The target is the peptidase C-terminal archaeal/bacterial domain-containing protein from Vallitalea.

Target sequence: MKKILGLILAGSLILSQGMIANAATREYIEDENNDTRATADKYNVYESNTYVYGTVNGYDDTDYFKLVATTSGEMDIDLYFDKASSDIDIDFYVYDSSEDILTKISNCDGSDNYRTNVDENDYVYVRVDYDGGNLAEPYELCFDMD

Starting antibody Fv, with VH and VL each numbered sequentially: VH: QVQLQESGPGLVKPSETLSLTCTVSGFSSSLYDIHWVRQAPGKGLEWLGVIYSSGDISYNTPFTSRLTISVDTSKNQFSLKLSSVTAADTAVYYCARSLVGHMDHWGQGTLVTVSS VL: EIVLTQSPDFQSVTPKEKVTITCRASQSVSKSLHWYQQKPDQSPKLLIKHGKHSASGIPSRFSGSGSGTDFTLTINSLEAEDAATYYCQQSYITESTFGQGTKLEIK

Computed backbone of the complex, before any changes:
């Protein structure tokens, strides 16, 4: 199971992979077959936070996400991971809907951010790359509209 | 439901080895790191070490000669051993899980008293 | 080793007041700074992750801010159940550390 339903009602719900959802937070586990922009995991971006938990490794070293603005404004995108080992080399890219690069942050430090204005129903792509060994490197991707 | 449960003897004699087990359920231990943290009575939290989901282990520097952390993945069990204990090792011992550095779920803790 | 110094060590507060707790790191931890609440005889509970993001199920009166070396936990409109000890924790380097704790009591 690669994706967990993130619809949140008041209180906590028990989800199929042990994830607890609540009314203020949407939480998902990324789909592992998102190695290209065409296969990107798609999420709507709301004014409240959404968290996506993912992994990258030497065999599946790229994850793409398509983030669709539900309102016009500033989309805020955060990437978090545990940079406890010097062998962790994660790159963070954002592209606009024309696939032009908006940012590339190489060798991220475990807390990386990008903000961009996005019109309602337009979108950006986010790419998370790992240039390390075969071990899975977990990360959290957080996004919202301001 | 994510659960972590510490277990082991509550009383250990000085100079002996403290041995604890953390049994986990409700999540994939292959994705999460397991930390050990202790708290002496009336004192703050002291980080002891971590076993990463990769199997790599790191210890808090003062404990490197006395502390052993290990895992039995077939049983979803993590172990802590602290050798040559003294009264200063009396504490509540916790295990906790982490994906990306923060400890989002903790066991209920187990008190270990080191006493003659 | 990265040392985390909290301020204050102790504070006696009135319900409904705004409370601010600080954590200063001896070197930059970027945003790898997290806040925990511990009530008497209970396990620590994650409140704020990555400096500013609320953990699941945390009331909106808790907020966090900061990056680098200076971090703040804010409790807006304190409730009686918020009487607890609060800890910051850094995960920037392998050897994680906690602050010494801040104890809040209700007047």
């Amino acid at each position: 199971m690669k994706k967990i339903l993130g619809l949140i009602l008041a209180g906590s719900l028990i989800l199929s992979q042990g994830m607890i959802a609540n009314a203020a937070t949407r939480e998902y586990i990324e789909d592992e077959n998102n190695d290209t922009r065409a296969t990107a995991d798609k999420y709507n971006v709301y004014e409240s936070n959404t968290y996506v938990y993912g992994t990258v490794n030497g065999y599946d070293d790229t994850d793409y996400f398509k983030l669709v603005a539900t309102t016009s404004g500033e989309m805020d995108i955060d990437l978090y991971f545990d940079k406890a080992s010097s062998d962790i080399d994660i790159d963070f890219y954002v592209y606009d809907s024309s696939e032009d690069i908006l940012t590339k942050i190489s060798n991220c430090d475990g807390s990386d951010n990008y903000r961009t204005n996005v019109d309602e129903n337009d979108y950006v792509y986010v790419r998370v790359d790992y240039d390390g060994g075969n071990l899975a490197e977990p990360y959290e991707l957080c996004f919202d509209m301001d | 439901q994510v659960q972590l449960q510490e277990s082991g003897p509550g009383l250990v004699k000085p100079s002996e080895t403290l041995s604890l087990t953390c049994t986990v359920s409700g999540f994939s231990s292959s994705l999460y790191d397991i930390h050990w943290v202790r708290q002496a009575p009336g004192k703050g939290l002291e980080w002891l070490g971590v076993i990463y989901s990769s199997g790599d282990i790191s210890y808090n520097t003062p404990f490197t000669s006395r502390l052993t952390i290990s895992v039995d993945t077939s049983k979803n069990q993590f172990s802590l051993k602290l050798s040559s204990v003294t009264a200063a090792d009396t504490a509540v011992y916790y295990c906790a899980r982490s994906l990306v550095g923060h400890m989002d779920h903790w066991g209920q803790g187990t008190l270990v008293t080191v006493s003659s | 080793e990265i040392v985390l110094t909290q301020s204050p060590d102790f504070q006696s507060v009135t319900p409904k007041e705004k409370v601010t707790i600080t954590c200063r790191a001896s070197q930059s931890v970027s945003k790898s700074l997290h806040w925990y609440q511990q009530k008497p005889d209970q396990s620590p509970k994650l409140l704020i992750k990555h400096g500013k993001h609320s953990a699941s199920g945390i009331p909106s009166r808790f907020s966090g801010s900061g990056s680098g070396t200076d971090f703040t936990l804010t409790i807006n409109s304190l409730e009686a159940e918020d009487a607890a000890t609060y800890y910051c924790q850094q995960s920037y380097i392998t050897e994680s550390t906690f602050g010494q704790g801040t104890k809040l009591e209700i007047k």

Every structure and outcome here is computed, and none rests on a binding measurement.

## Round 1: VL Ser54Thr and Ile93Pro

VL Ser54Thr in CDR-L2 and VL Ile93Pro in CDR-L3 together decrease predicted affinity. The original residues only graze the target, at Tyr51 and Ala84 respectively, and the mutant cannot be placed reliably. Proline may distort its loop, but the two effects cannot be separated. The starting design remains the template, the best design so far.

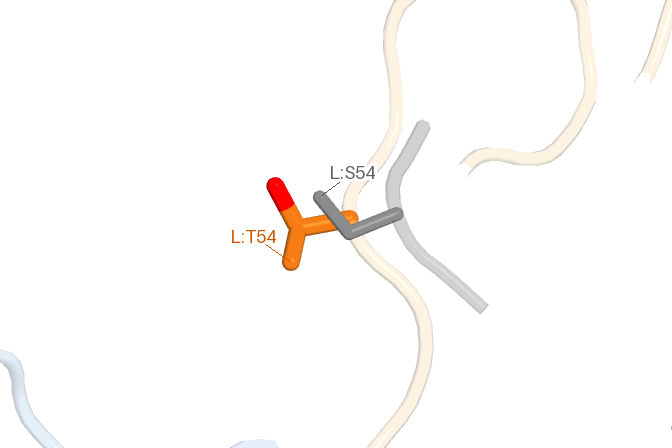
VL Ser54Thr, with no target residue near enough to draw; close-ups show the old side chain in gray, the new one in orange and target residues in blue. Each close-up shows one of several predicted models, with close polar atoms joined by dashes; the text counts only contacts that most of the models share.

## Round 2: VL His53Thr

With VL His53Thr in CDR-L2, the Fv is predicted to bind worse. The histidine hydrogen-bonds to target Tyr51 and Tyr80 and rests against both tyrosines and Cys142. Threonine yields no trustworthy model of the complex. Its shorter side chain probably cannot span these residues, a loss that appears to matter in this template. Histidine stays.

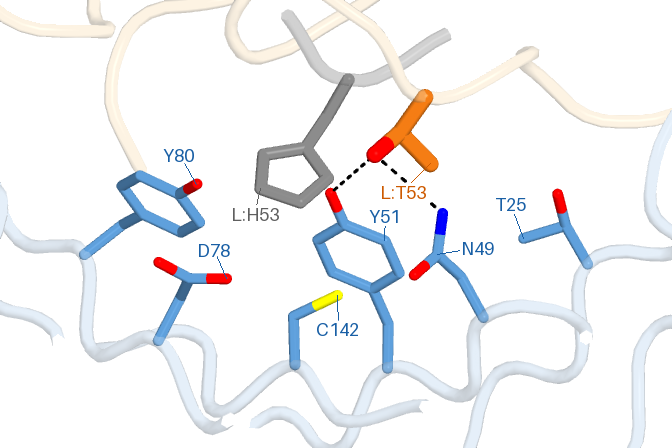
VL His53Thr with target Asn49, Tyr51, Tyr80 and Cys142.

## Round 3: VL Thr94Lys

VL Thr94Lys in CDR-L3 comes out ahead in the prediction. Threonine hydrogen-bonds to the backbone of target Ala84, whereas lysine lies against that residue without the bond. This exchange does not obviously explain the gain, though a positive charge may suit so acidic a target. The mutation enters the template.

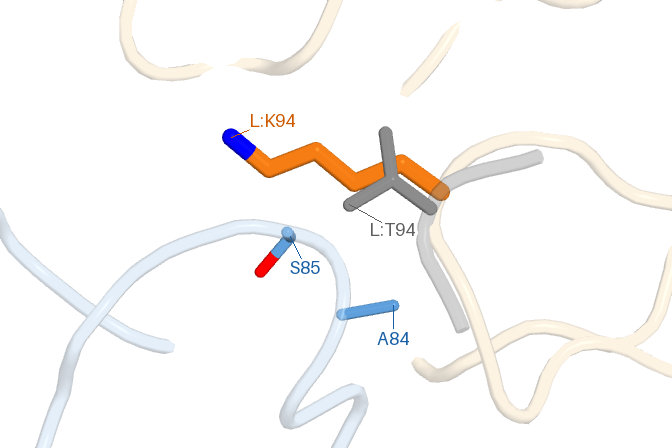
VL Thr94Lys beside target Ala84 and Ser85.

## Round 4: VH Leu31His

VH Leu31His in CDR-H1 is disfavored by the calculation. Leucine lightly brushes target Thr55 and Pro138, and histidine keeps only the faint contact with Pro138. An aliphatic side chain may suit this edge of the site better than a polar ring, although such marginal contacts are thin evidence. Leucine is retained.

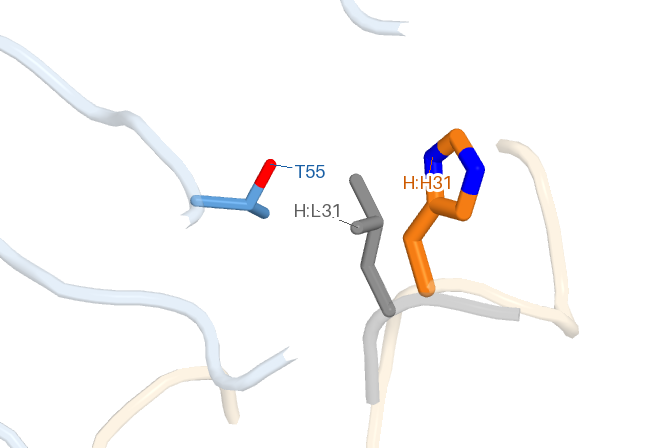
VH Leu31His near target Thr55.

## Round 5: VH Leu99Ile and VL Ser30Asn

When VH Leu99Ile in CDR-H3 is combined with VL Ser30Asn in CDR-L1, predicted affinity increases. Isoleucine sits against target Tyr53 and Pro138, just as leucine does. The serine scarcely reaches target Asp109 and Ser111, while the longer asparagine hydrogen-bonds to the Asp109 backbone. VH Leu31 also settles against target Pro138. The new bond, a better hydrophobic fit or both could be responsible, and both mutations are carried forward.

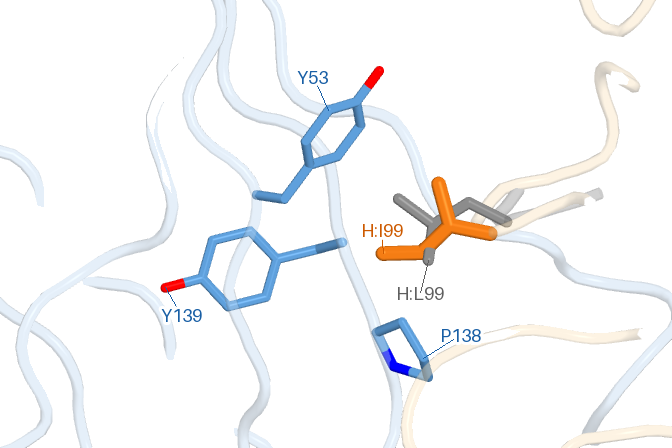
VH Leu99Ile with target Tyr53, Pro138 and Tyr139.

## Round 6: VH Ile99Glu

VH Ile99Glu makes a far poorer predicted binder. Isoleucine covers the rings of target Tyr53 and Pro138, and with glutamate no dependable binding mode emerges. The likely cost is stripping water from a carboxylate to set it on a largely nonpolar patch with no countercharge. The template keeps isoleucine.

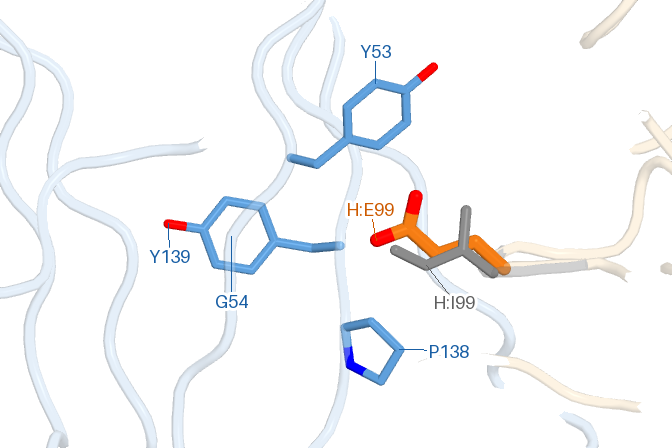
VH Ile99Glu with target Tyr53, Gly54, Pro138 and Tyr139.

## Round 7: VL Ser56Lys

VL Ser56Lys in CDR-L2 is favored by the calculation. Serine has only glancing contact with target Ala10, Thr25 and Glu27, while lysine brings a backbone hydrogen bond with target Tyr51. VL His53 also meets target Asn49 and hydrogen-bonds to it. Against this, VL Ser54 loses its backbone bond with target Tyr51, VH Leu31 eases off target Pro138, and VH Asp104 approaches the similarly charged target Glu27.

Since the lysine forms no salt bridge, the benefit may come from a reseated loop or from general attraction to the acidic target. This variant becomes the template.

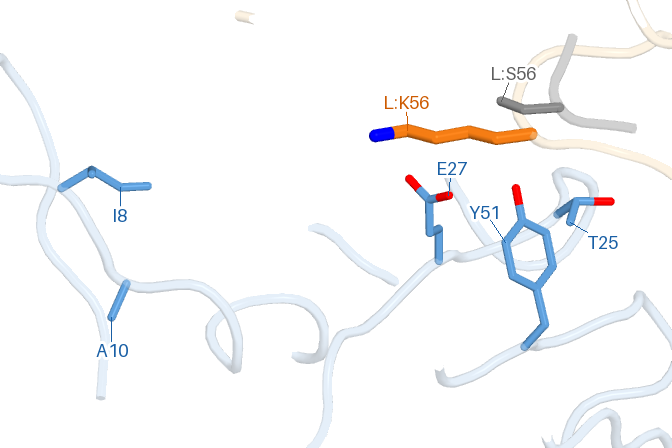
VL Ser56Lys with target Ala10, Thr25, Glu27 and Tyr51.

## Round 8: VH Leu31Ile and VL His53Thr

Pairing VH Leu31Ile with VL His53Thr leaves predicted affinity about level. Isoleucine, like leucine, just skims target Thr55 and Pro138. Threonine gives up the histidine's hydrogen bonds to target Asn49, Asp78 and Tyr80 and sits only loosely on that patch.

The contacts do not explain why this is tolerated when the same mutation is costly in round 2. The present template may depend less on the histidine, or the isoleucine may compensate. Neither mutation is kept.

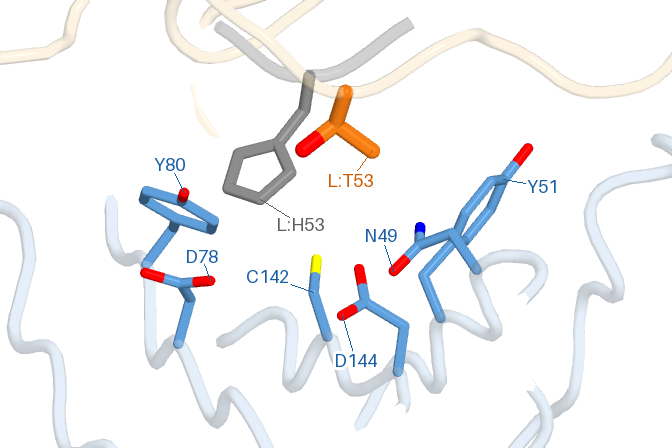
VL His53Thr with target Asn49, Tyr51, Asp78, Tyr80 and Cys142.

## Round 9: VL Asn30Asp

VL Asn30Asp is predicted to bind about as well as the template. Asparagine hydrogen-bonds to target Asp109, and the similarly sized aspartate bonds to target Ser111 instead. One polar contact seems to stand in for the other, with no evident net penalty for the charge. Asparagine remains.

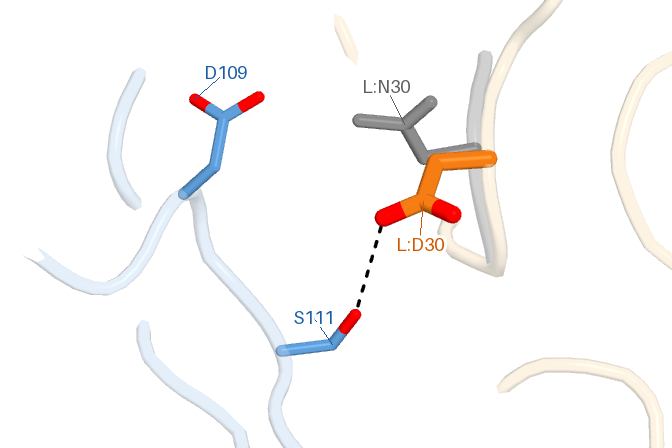
VL Asn30Asp beside target Asp109 and Ser111.

## Round 10: VH Val100Ala and VL Ser91Thr

The variant with VH Val100Ala in CDR-H3 and VL Ser91Thr in CDR-L3 comes out far behind in the prediction. Valine nestles against target Phe81, Tyr139 and Glu140, while alanine leaves these for Tyr80. At VL 91, either residue stays at the fringe of target Asp82 and Ala84. CDR-L2 contacts around target Asn49 and Tyr51 also shift. Lost valine packing is the likelier cause, though it is not tested alone, and both mutations are dropped.

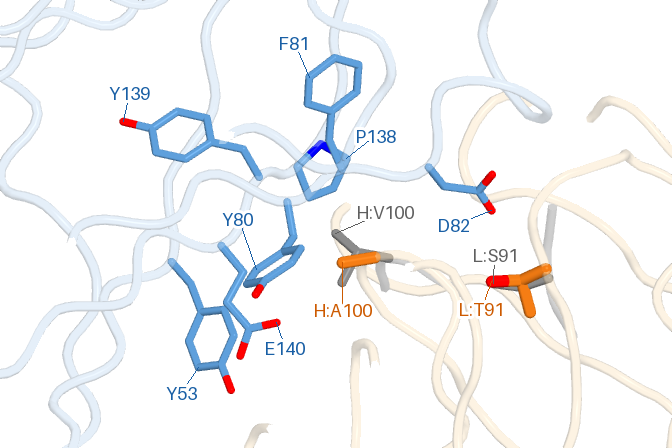
VH Val100Ala and VL Ser91Thr with target Tyr80, Phe81, Asp82, Tyr139 and Glu140.

## Round 11: VH Asp33Glu and VL Lys31Tyr

VH Asp33Glu in CDR-H1 plus VL Lys31Tyr in CDR-L1 gives a poorer predicted binder. Glutamate leaves a negative charge near target Asp82, as before. The lysine lies along target Tyr80 and Ser111, but tyrosine keeps only Ser111. VH Leu31 moves closer to target Thr55 and Pro138, apparently to little avail. The longer acid, the lost Tyr80 contact or the lost positive charge could each contribute. The template is unchanged.

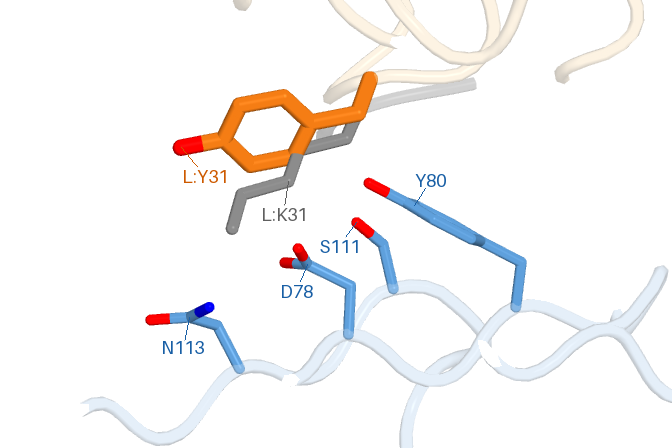
VL Lys31Tyr with target Asp78, Tyr80, Ser111 and Asn113.

## Round 12: VL Lys49Val

With the framework mutation VL Lys49Val, predicted affinity decreases sharply. Lysine leans on target Tyr51 and Glu140 and forms a salt bridge with the latter. Valine, short and uncharged, retains only Tyr51, and VL Lys52 also loses its salt bridge to target Asp78. Charge pairing therefore seems to be this position's main contribution, and the lysine stays.

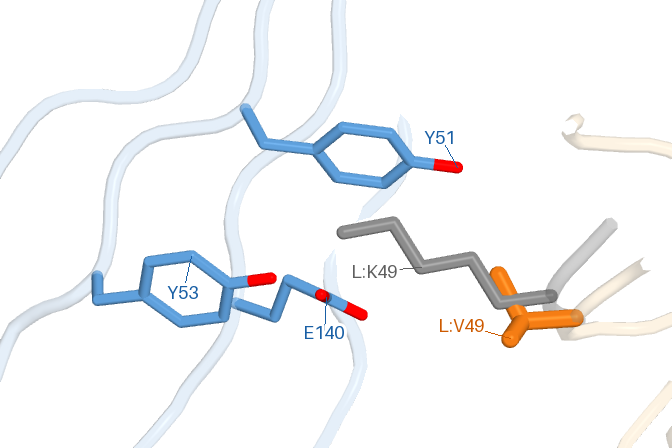
VL Lys49Val with target Tyr51, Tyr53 and Glu140.

## Round 13: VL His53Phe and Ser91Glu

Together, VL His53Phe and VL Ser91Glu are strongly disfavored by the calculation. No credible complex results, so any explanation rests on the template. Phenylalanine cannot reproduce the histidine's hydrogen bonds to target Asn49, Asp78 and Tyr80, and glutamate puts bulk and negative charge where serine just reaches target Asp82 and Ala84. Given round 8, the lost bonds alone may not account for the drop. Neither mutation is adopted.

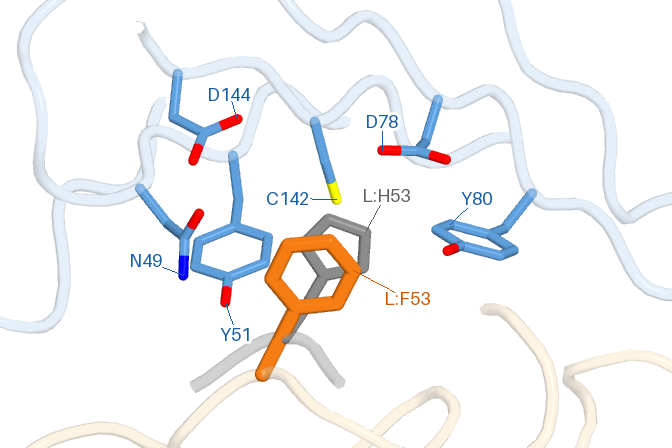
VL His53Phe with target Asn49, Tyr51, Asp78, Tyr80 and Cys142.

## Round 14: VH Gly101Tyr

VH Gly101Tyr in CDR-H3 is predicted to bind much worse. Glycine makes minimal contact with target Asp82, and the tyrosine variant cannot be positioned with confidence. There may be no room for a ring, or the loop may need backbone angles that glycine adopts most easily. Glycine is kept.

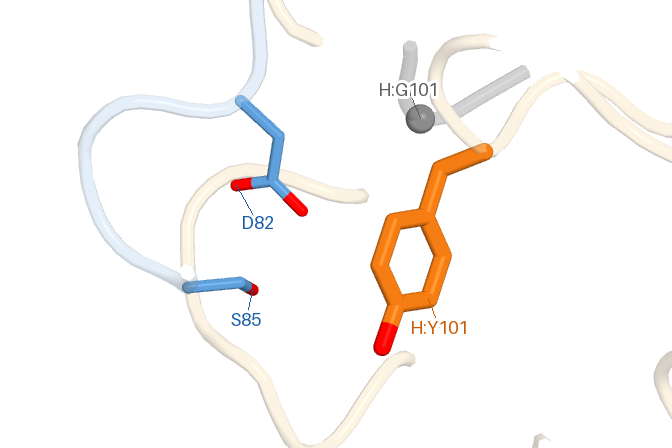
VH Gly101Tyr near target Asp82 and Ser85.

## Round 15: VL Lys52Tyr

VL Lys52Tyr in CDR-L2 causes a large decrease in predicted affinity. Lysine forms salt bridges with target Asp76 and Asp78, despite the nearby positive charge of Arg115. Tyrosine offers only a hydrogen bond to Asp78. Among other shifts, VL His53 lets go of target Asn49, and VL Lys56 loses its backbone bond with target Tyr51. Pairing with the acids appears to outweigh any repulsion from the arginine, and the template stands.

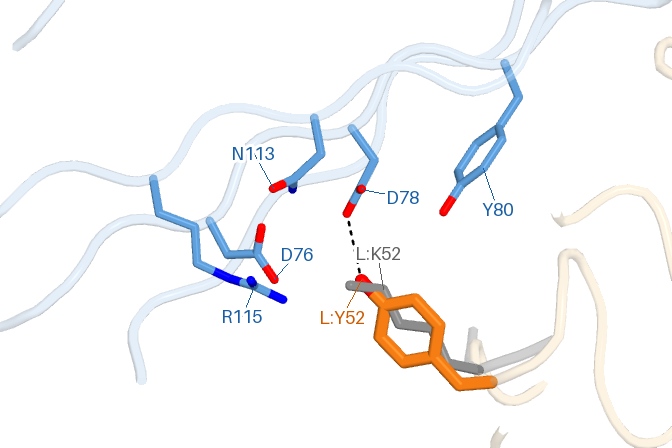
VL Lys52Tyr with target Asp76, Asp78, Tyr80 and Arg115.

## Round 16: VH Ile99Met and Gly101Ser

Combining VH Ile99Met with VH Gly101Ser puts the design far behind in the prediction. Methionine still meets target Tyr53 and Pro138, and serine, like glycine, hardly touches target Asp82, so local contacts do not explain the result. Farther away, VL His53 trades target Asn49 for Tyr51, and VL Lys49 gains a salt bridge to target Glu27. An altered CDR-H3 shape may seat the Fv less well. Both mutations are discarded.

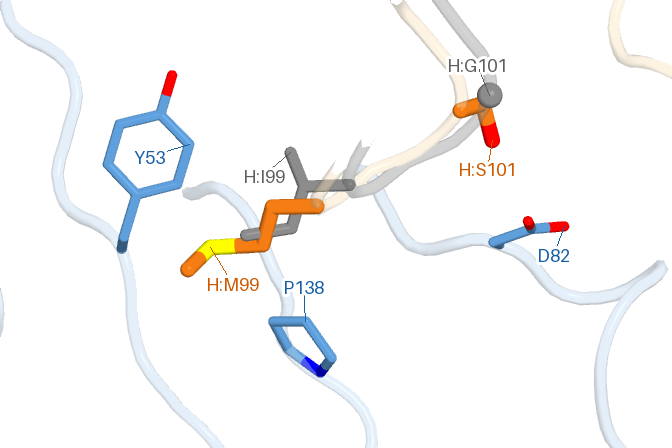
VH Ile99Met and Gly101Ser with target Tyr53, Asp82 and Pro138.

## The best design and what the target favors

The best design is the template from round 7, carrying VH Leu99Ile and VL Ser30Asn, Ser56Lys and Thr94Lys. It is a far better predicted binder than the start, and its interface is modelled with moderate confidence.

Final sequence: VH: QVQLQESGPGLVKPSETLSLTCTVSGFSSSLYDIHWVRQAPGKGLEWLGVIYSSGDISYNTPFTSRLTISVDTSKNQFSLKLSSVTAADTAVYYCARSIVGHMDHWGQGTLVTVSS VL: EIVLTQSPDFQSVTPKEKVTITCRASQSVNKSLHWYQQKPDQSPKLLIKHGKHSAKGIPSRFSGSGSGTDFTLTINSLEAEDAATYYCQQSYIKESTFGQGTKLEIK

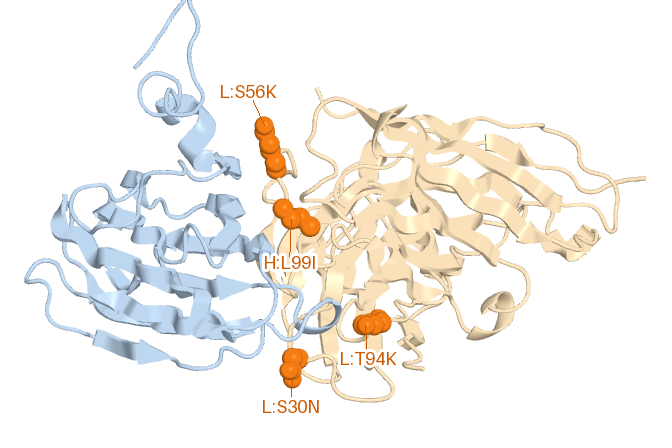
The whole final complex, with the target in pale blue, the binder in pale orange and side chains that differ from the start as orange spheres.

The predictions favor positive charge facing the target's acids. The clearest cases are VL Lys49 at target Glu140 and VL Lys52 at target Asp76 and Asp78. Lysine is also preferred at VL 56 and 94, although neither forms a salt bridge.

In CDR-H3, they favor branched hydrophobic residues followed by glycine: VH Ile99 on target Tyr53 and Pro138, VH Val100 on target Phe81, Tyr139 and Glu140, and then VH Gly101. The evidence for valine comes from a paired mutation.

Polar contacts look more forgiving. VL 30 accepts asparagine or aspartate. Histidine is the safest choice at VL 53, facing target Asn49, Asp78 and Tyr80, though threonine is tolerated in one combination. VL His50 and VH His102 hydrogen-bond to target Glu140 and Tyr53 respectively, but remain untested.

The calculations argue against an acid at VH 99, a bulky residue at VH 101, histidine at VH 31, and removing the charge at VL 49 or 52. Paired mutations also suggest caution about shrinking VH 100, replacing VL Lys31 or adding an acid near target Asp82.